The target is YvoA, a bacterial transcriptional repressor of the helix-turn-helix type. Its site combines a helical surface, where hydrophobic side chains lie among charged ones, with neighbouring strands and loops. The binder is a 63-residue miniprotein that meets it with two helices.

Target sequence: MTSMTNATAIALQKSNVSRYIQLAGLFRRRIETGEWDIGAKIPTVKELAEQCGVATMTIRQALDIIEGEGLIERYRAKGTFVVERPNRDLWCEVKTDWSGLLIARDNATIDILGDERGVMLPRRESDIGRPAPSYRHLKRRHSRAGAPFMIGDVYVDERISPLIPDESYSRITAMRIAHDLPGHTIEDAVQIVTIGSADLETATELNVSIGDPIAKVQRIAVDQHGDIVLLANGIYRGDMMKIEVKLR

Starting binder: GPAIDRLDAMLQEYIRQAREAKRYLRENPGGPEAERVRQILAFLRFLIGATSRIIEELIARAQ

Here is the predicted structure of the unmutated complex.
Amino acid sequence: MTSMTNATAIALQKSNVSRYIQLAGLFRRRIETGEWDIGAKIPTVKELAEQCGVATMTIRQALDIIEGEGLIERYRAKGTFVVERPNRDLWCEVKTDWSGLLIARDNATIDILGDERGVMLPRRESDIGRPAPSYRHLKRRHSRAGAPFMIGDVYVDERISPLIPDESYSRITAMRIAHDLPGHTIEDAVQIVTIGSADLETATELNVSIGDPIAKVQRIAVDQHGDIVLLANGIYRGDMMKIEVKLR
Amino acid sequence: GPAIDRLDAMLQEYIRQAREAKRYLRENPGGPEAERVRQILAFLRFLIGATSRIIEELIARAQ
Repeated sequence: MTSMTNATAIALQKSNVSRYIQLAGLFRRRIETGEWDIGAKIPTVKELAEQCGVATMTIRQALDIIEGEGLIERYRAKGTFVVERPNRDLWCEVKTDWSGLLIARDNATIDILGDERGVMLPRRESDIGRPAPSYRHLKRRHSRAGAPFMIGDVYVDERISPLIPDESYSRITAMRIAHDLPGHTIEDAVQIVTIGSADLETATELNVSIGDPIAKVQRIAVDQHGDIVLLANGIYRGDMMKIEVKLR
Repeated sequence: GPAIDRLDAMLQEYIRQAREAKRYLRENPGGPEAERVRQILAFLRFLIGATSRIIEELIARAQ
């Protein structure tokens, strides 16, 4: 049995929602770190209530979250078992602020899968900016530790793309490319995230199953003239994505 | 606060729907809708984890 720390005092703040959310976080971290390994039988509701110093209802509410997330399964008369590990270490964080979008990922590689000229923008999820007459389209695959986690489609205004060294497309993020464009200032930008499921092409490209959860992220950058200088579509594996939203 | 309560209500709704999806799959493992229901369940599992983490962050910042 794992020794209780002062986590009980920290986890058991003011409200009932606060208590079971914090306990769910604690239990998730136990699964993540391997304190509760895949296949392990976790303590009973009564045992957890005693260990954490809370009512059994609070433990049930926390376990409902973990079960709903797919990390544990309850078997009548047999107990509760860990069935999946949270995949936090492989998550690709989707930044929600400009400065975070400019930072290159040190442990990721970018492979160019396609390079086409003279194309039109794909469907936009936002009406900001005016489309340019034509775009250069680069299809990119982002990998970490040899595993693909994102497929990207970058569209750069063809009047501007000659100003970008070709090696940049395999070295830096699309938003960094837009930010660094000579003679252009990004005056407006938007990021739209949509949850979806992998179709056949996406499943093949990301090495996942058809229907697995994915996040679709569209980013649009508009320069000082009102022109869309860059549009980037990213498709991320849902099990490898983190969305951080700062609410203060 | 009110924001946390609204997000918790959404979280509980996602959990309820995930349970319904799991029950359907247990009762109809090879049914014609089973693959579609697995897709829905995968989305719900993601939403539950994401929403739970957002609420946890809000609680930490309110302290």

All structures and outcomes here are computed predictions, not experimental measurements. Each mutant is made from the running best, initially the starting binder, and compared with it.

## Mutant 1: position 56

We begin with glutamate 56 to lysine, in the binder's second helix. Glu56 rests against the target's Ile21 and forms salt bridges with its Arg28 and Arg29. Computed against the running best, the outcome is negative for binding. No reliable bound arrangement emerges, probably because a positive side chain now faces the arginines that the acid complemented. Glu56 stays.

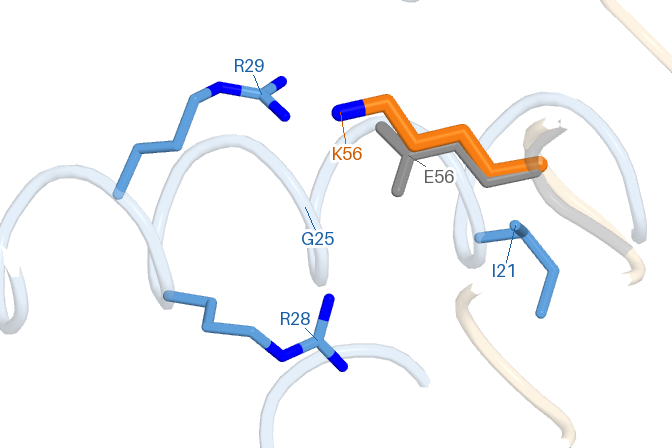
Glutamate 56 to lysine, laid onto the earlier pose near Ile21, Arg28 and Arg29, with the old side chain gray, the new one orange and target residues blue. The close-ups each come from a single predicted structure, whose polar contacts are dashed; some don't hold up in repeat predictions, and the text doesn't count them.

## Mutant 2: position 46

Next is phenylalanine 46 to leucine, also in the second helix, where the ring lies against the target's Met241. The predicted affinity roughly equals that of the running best. The binder shifts, and Leu46 only grazes the target's Asn87. The ring seems dispensable at this stage, but the change brings no advantage and is not kept.

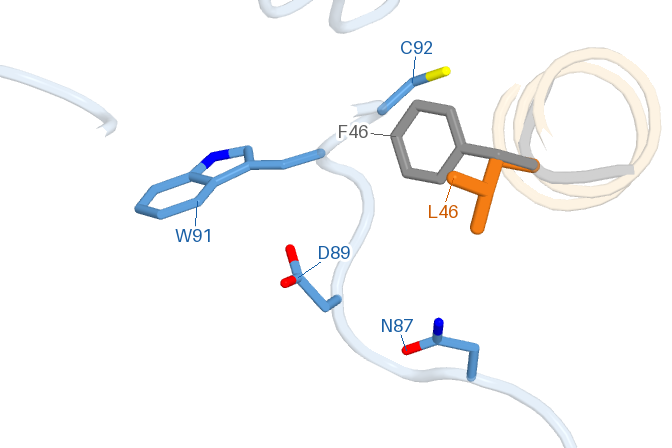
Phenylalanine 46 to leucine near target Asn87, Trp91 and Cys92, with the old binder laid onto the new pose.

## Mutant 3: position 48

Isoleucine 48 to lysine replaces a second-helix side chain that sits against the target's Gly68 and Glu69. The modelled interaction suffers greatly, and no dependable pose is found. A nearby glutamate might seem to invite lysine, but glycine leaves the target's backbone exposed, and this spot probably needs a snug nonpolar cover. Ile48 stays.

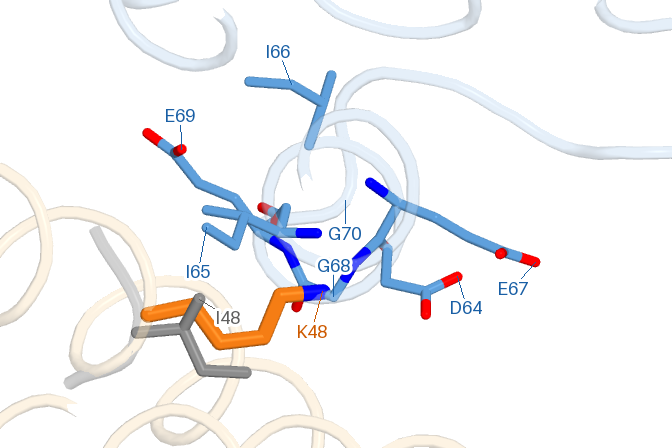
Isoleucine 48 to lysine, laid onto the earlier pose beside target residues Asp64 through Gly70.

## Mutant 4: position 54

Isoleucine 54 to methionine alters a second-helix residue with no consistent target contact. The mutation seems binding-neutral in the prediction. The pose moves and Met54 reaches the target's Ile195 and Gly196, but the cost of ordering a flexible side chain may offset that contact. We keep Ile54.

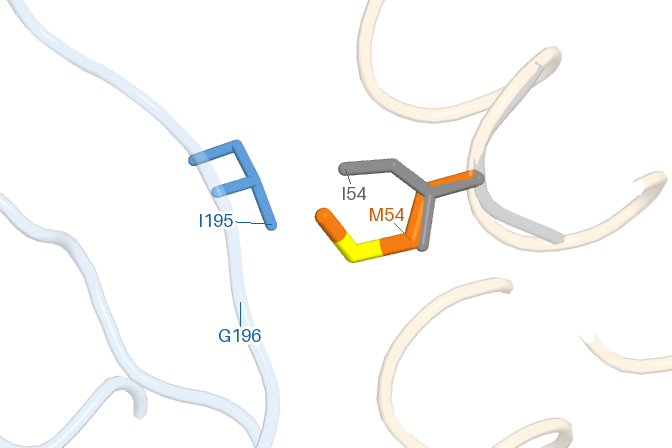
Isoleucine 54 to methionine near target Ile195 and Gly196, with the old binder laid onto the new pose.

## Mutant 5: position 48

Now take isoleucine 48 to threonine, again at the contact with the target's Gly68 and Glu69. The binder's predicted hold loosens. Thr48 touches the same residues from a shifted pose, but it is smaller and more polar. Together with the lysine result, this suggests that hydrophobic bulk matters here, and Ile48 remains.

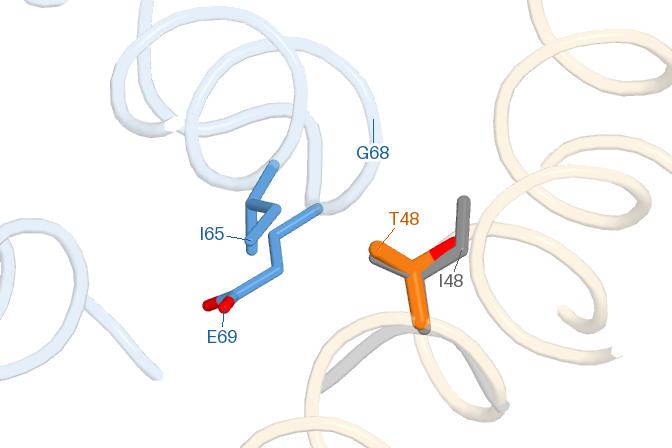
Isoleucine 48 to threonine near target Ile65, Gly68 and Glu69, with the old binder laid onto the new pose.

## Mutant 6: position 37

Valine 37 to threonine exchanges a methyl group for a hydroxyl at a second-helix position with no stable target contact. The computed outcome is strongly positive for binding. Thr37 makes no stable contact either, but the binder resettles: its Ala3 and Leu7 meet the target's Asp239, and its Met10 meets Met241. The effect is presumably indirect, and the contacts do not explain why threonine causes the shift. This mutant becomes the running best.

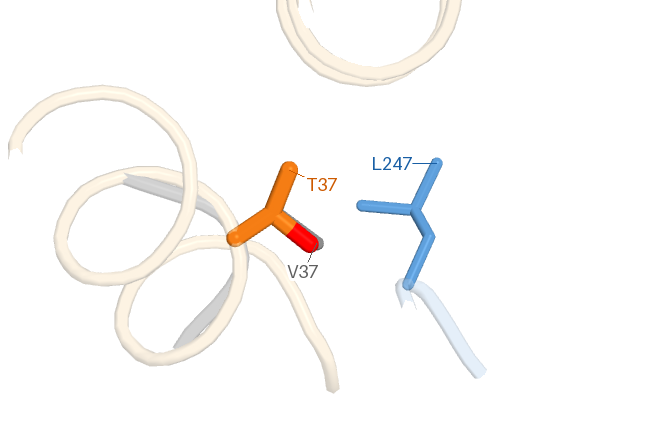
Valine 37 to threonine with target Leu247 drawn, and the old binder laid onto the new pose.

## Mutant 7: position 55

Isoleucine 55 to valine trims a second-helix side chain that leans on the target's Ile21. The expected affinity about matches that of the running best. Val55 still reaches Ile21, so the shorter branched side chain apparently suffices. Ile55 is retained.

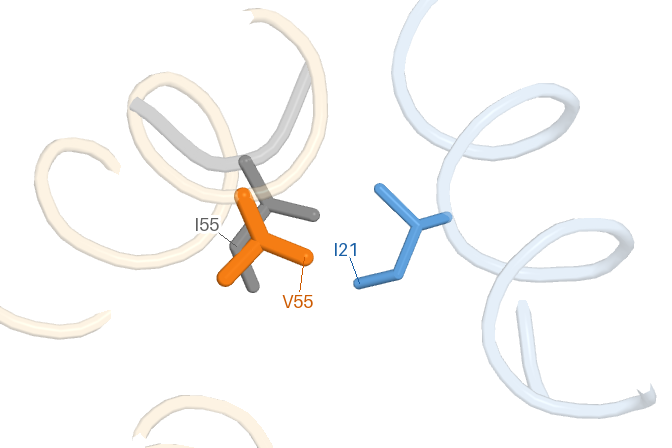
Isoleucine 55 to valine beside target Ile21.

## Mutant 8: position 10

Methionine 10 to histidine falls in the first helix, where Met10 touches the target's Met241 and Lys242. The predicted interaction benefits. His10 keeps only the Lys242 contact. Elsewhere, the binder's Arg36 gains a hydrogen bond to the backbone of the target's Lys246, and its Leu58 meets Asp239, while its Ala3 leaves that residue. The gain may come from these adjustments more than from histidine's own contact. His10 joins Thr37 in the running best.

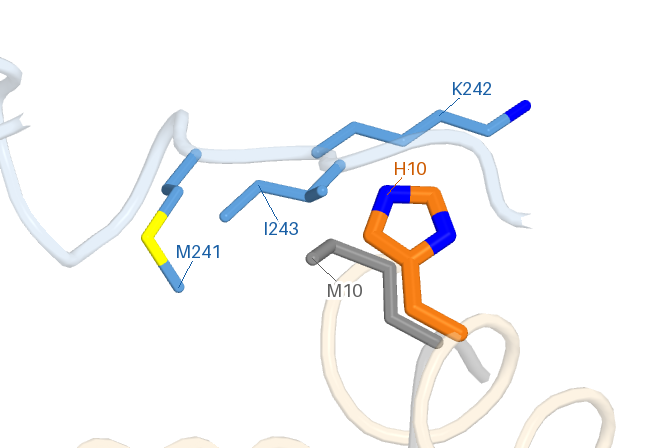
Methionine 10 to histidine beside target Met241, Lys242 and Ile243.

## Mutant 9: position 61

Arginine 61 to phenylalanine lies near the end of the second helix. Arg61 rests on the target's Gly211, hydrogen-bonds to its backbone and pairs with Asp212. The mutation seems to hurt binding in the model. Phe61 finds no lasting contact, plausibly because its ring supplies neither the charge nor the hydrogen-bond donors that suit this loop. Arg61 stays.

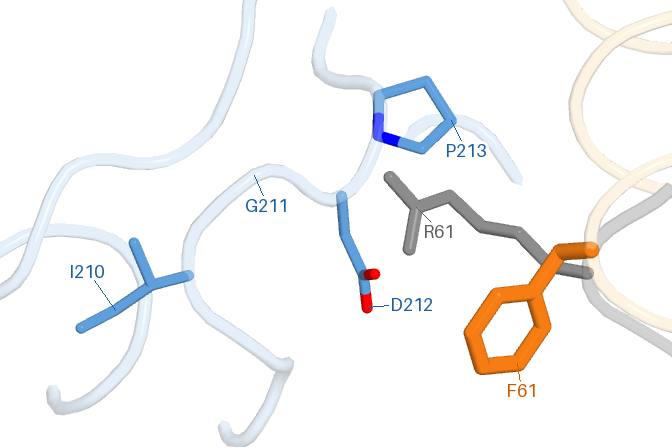
Arginine 61 to phenylalanine beside target Ile210, Gly211, Asp212 and Pro213.

## Mutant 10: position 45

Arginine 45 to leucine changes a second-helix residue lying across the target's Glu69 and Gly70. The computed hold on the target loosens. Leu45 touches only Glu69. The binder's Lys22 loses its salt bridge to Glu67 and its Phe43 leaves Cys92, although its Ser52 and Arg61 gain hydrogen bonds to Glu69 and the Ile210 backbone, respectively. Leucine may lack the reach or positive charge suited to this acidic edge, and it is not kept.

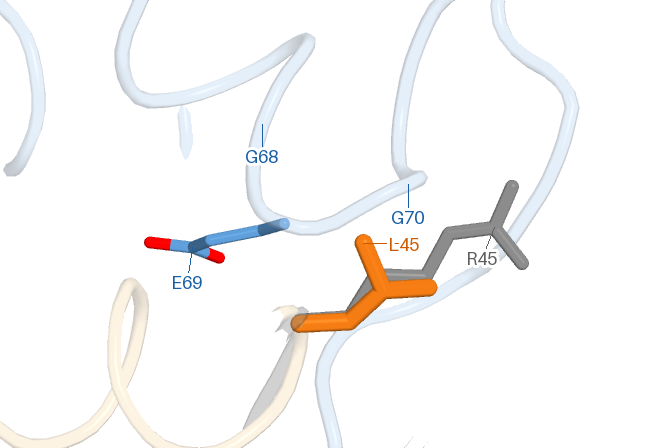
Arginine 45 to leucine beside target Gly68, Glu69 and Gly70.

## Mutant 11: position 52

Serine 52 to aspartate replaces a second-helix hydroxyl that hydrogen-bonds to the target's Arg28. The computed outcome is negative for binding. Yet Asp52 forms a salt bridge with Arg28, and the binder's Glu56 and Arg61 gain hydrogen bonds to the target's backbone. Asp52 also presses against the target's Ile21 and Ile65, so the cost of stripping water from a charge in hydrophobic surroundings probably outweighs the new bonds. Ser52 stays.

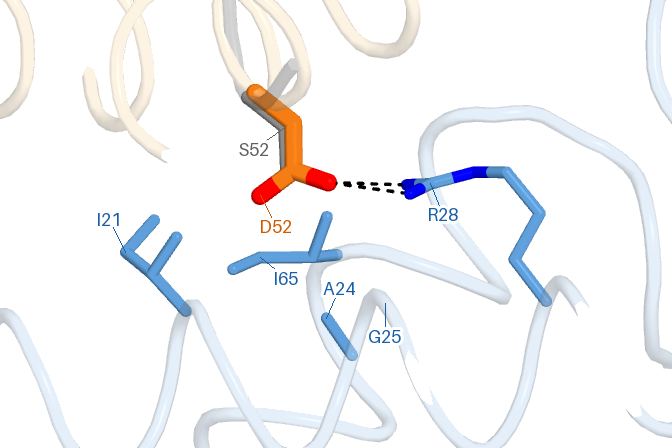
Serine 52 to aspartate among target Ile21, Ala24, Gly25, Arg28 and Ile65.

## Mutant 12: position 19

Arginine 19 to threonine affects a first-helix residue that forms a salt bridge with the target's Asp64. The predicted affinity is level with that of the running best. Thr19 has no persistent contact, suggesting that the bridge contributes little, as is common where water competes for the charges. The running best keeps Arg19.

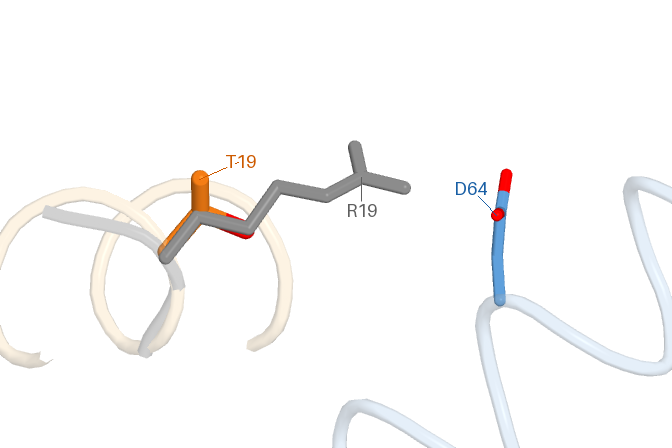
Arginine 19 to threonine near target Asp64.

## Mutant 13: position 45

Arginine 45 to lysine returns us to the residue covering the target's Glu69 and Gly70. The modelled interaction is essentially unaffected. Lys45 preserves both contacts, while the binder's Lys22 trades its salt bridge with Glu67 for a hydrogen bond to that residue's backbone. Set beside leucine, this suggests that a long, positive side chain is what counts. Arg45 remains.

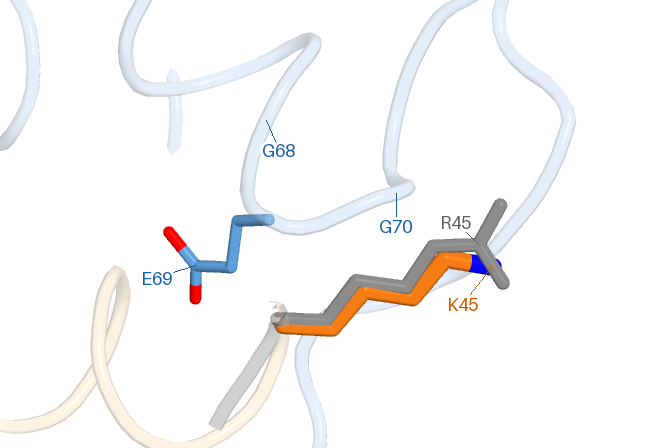
Arginine 45 to lysine beside target Gly68, Glu69 and Gly70.

## Mutant 14: position 7

Leucine 7 to methionine alters a first-helix side chain resting on the target's Asp239. The prediction looks neutral for binding. Met7 touches Gly238 as well as Asp239, but either nonpolar side chain seems to cover this loop adequately. We keep Leu7.

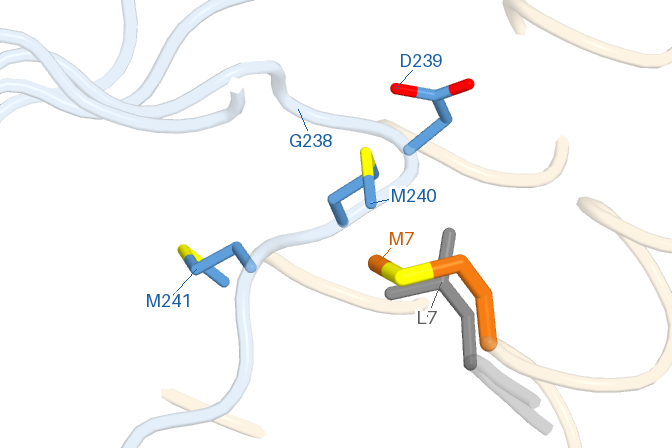
Leucine 7 to methionine beside target Gly238, Asp239, Met240 and Met241.

## Mutant 15: position 22

Lysine 22 to glutamate reverses the charge of a first-helix residue paired with the target's Glu67. The predicted hold is about the same. Glu22 makes no regular contact and can probably turn toward water, avoiding repulsion. The mutation is not carried forward.

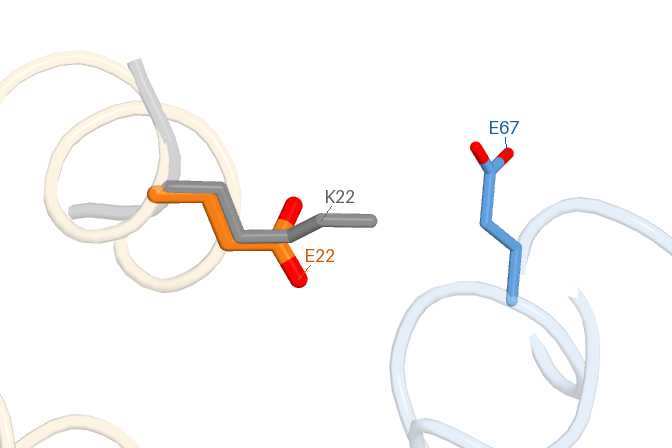
Lysine 22 to glutamate near target Glu67.

## What the target asks of a binder

The best design overall carries valine 37 to threonine and methionine 10 to histidine. It is predicted to bind far better than the starting binder, with a confidently modelled interface.

Final binder: GPAIDRLDAHLQEYIRQAREAKRYLRENPGGPEAERTRQILAFLRFLIGATSRIIEELIARAQ

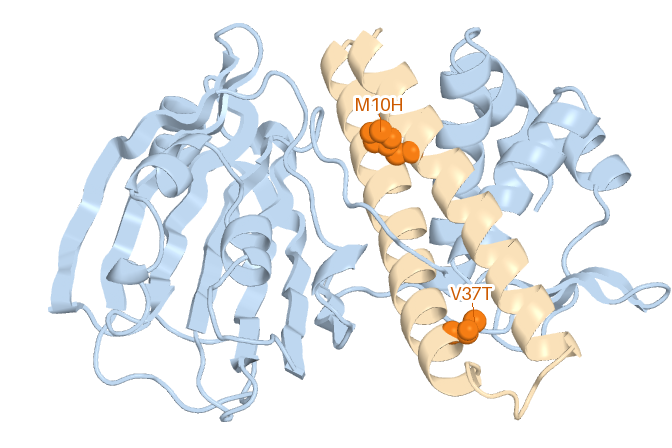
The whole final complex, with the target pale blue, the binder pale orange and the side chains that differ from the start as orange spheres.

The predictions favor hydrophobic cover for the target's helical surface. The binder's Ile48 lies over Ile65, Gly68 and Glu69, while its Ile55, for which valine also serves, meets Ile21. Across the site, the binder's Phe43, Phe46 and Leu47 contact the target's strands and adjoining loops, though positions 43 and 47 are untested, and position 46 is tested only in the starting design. Thr37 and His10 are favored, apparently through how the whole binder settles.

Among polar positions, the predictions favor an acid at binder position 56 facing the target's Arg28 and Arg29, a small neutral serine at 52, arginine at 61 beside Asp212, and arginine or lysine at 45. The salt bridges from positions 19 and 22 appear optional.

The changes they disfavor are a polar or charged residue at 48, a positive charge at 56, aspartate at 52, and hydrophobic replacements for the arginines at 45 and 61. In these models, a new contact is no guarantee of tighter binding: the side chain also has to suit its surroundings.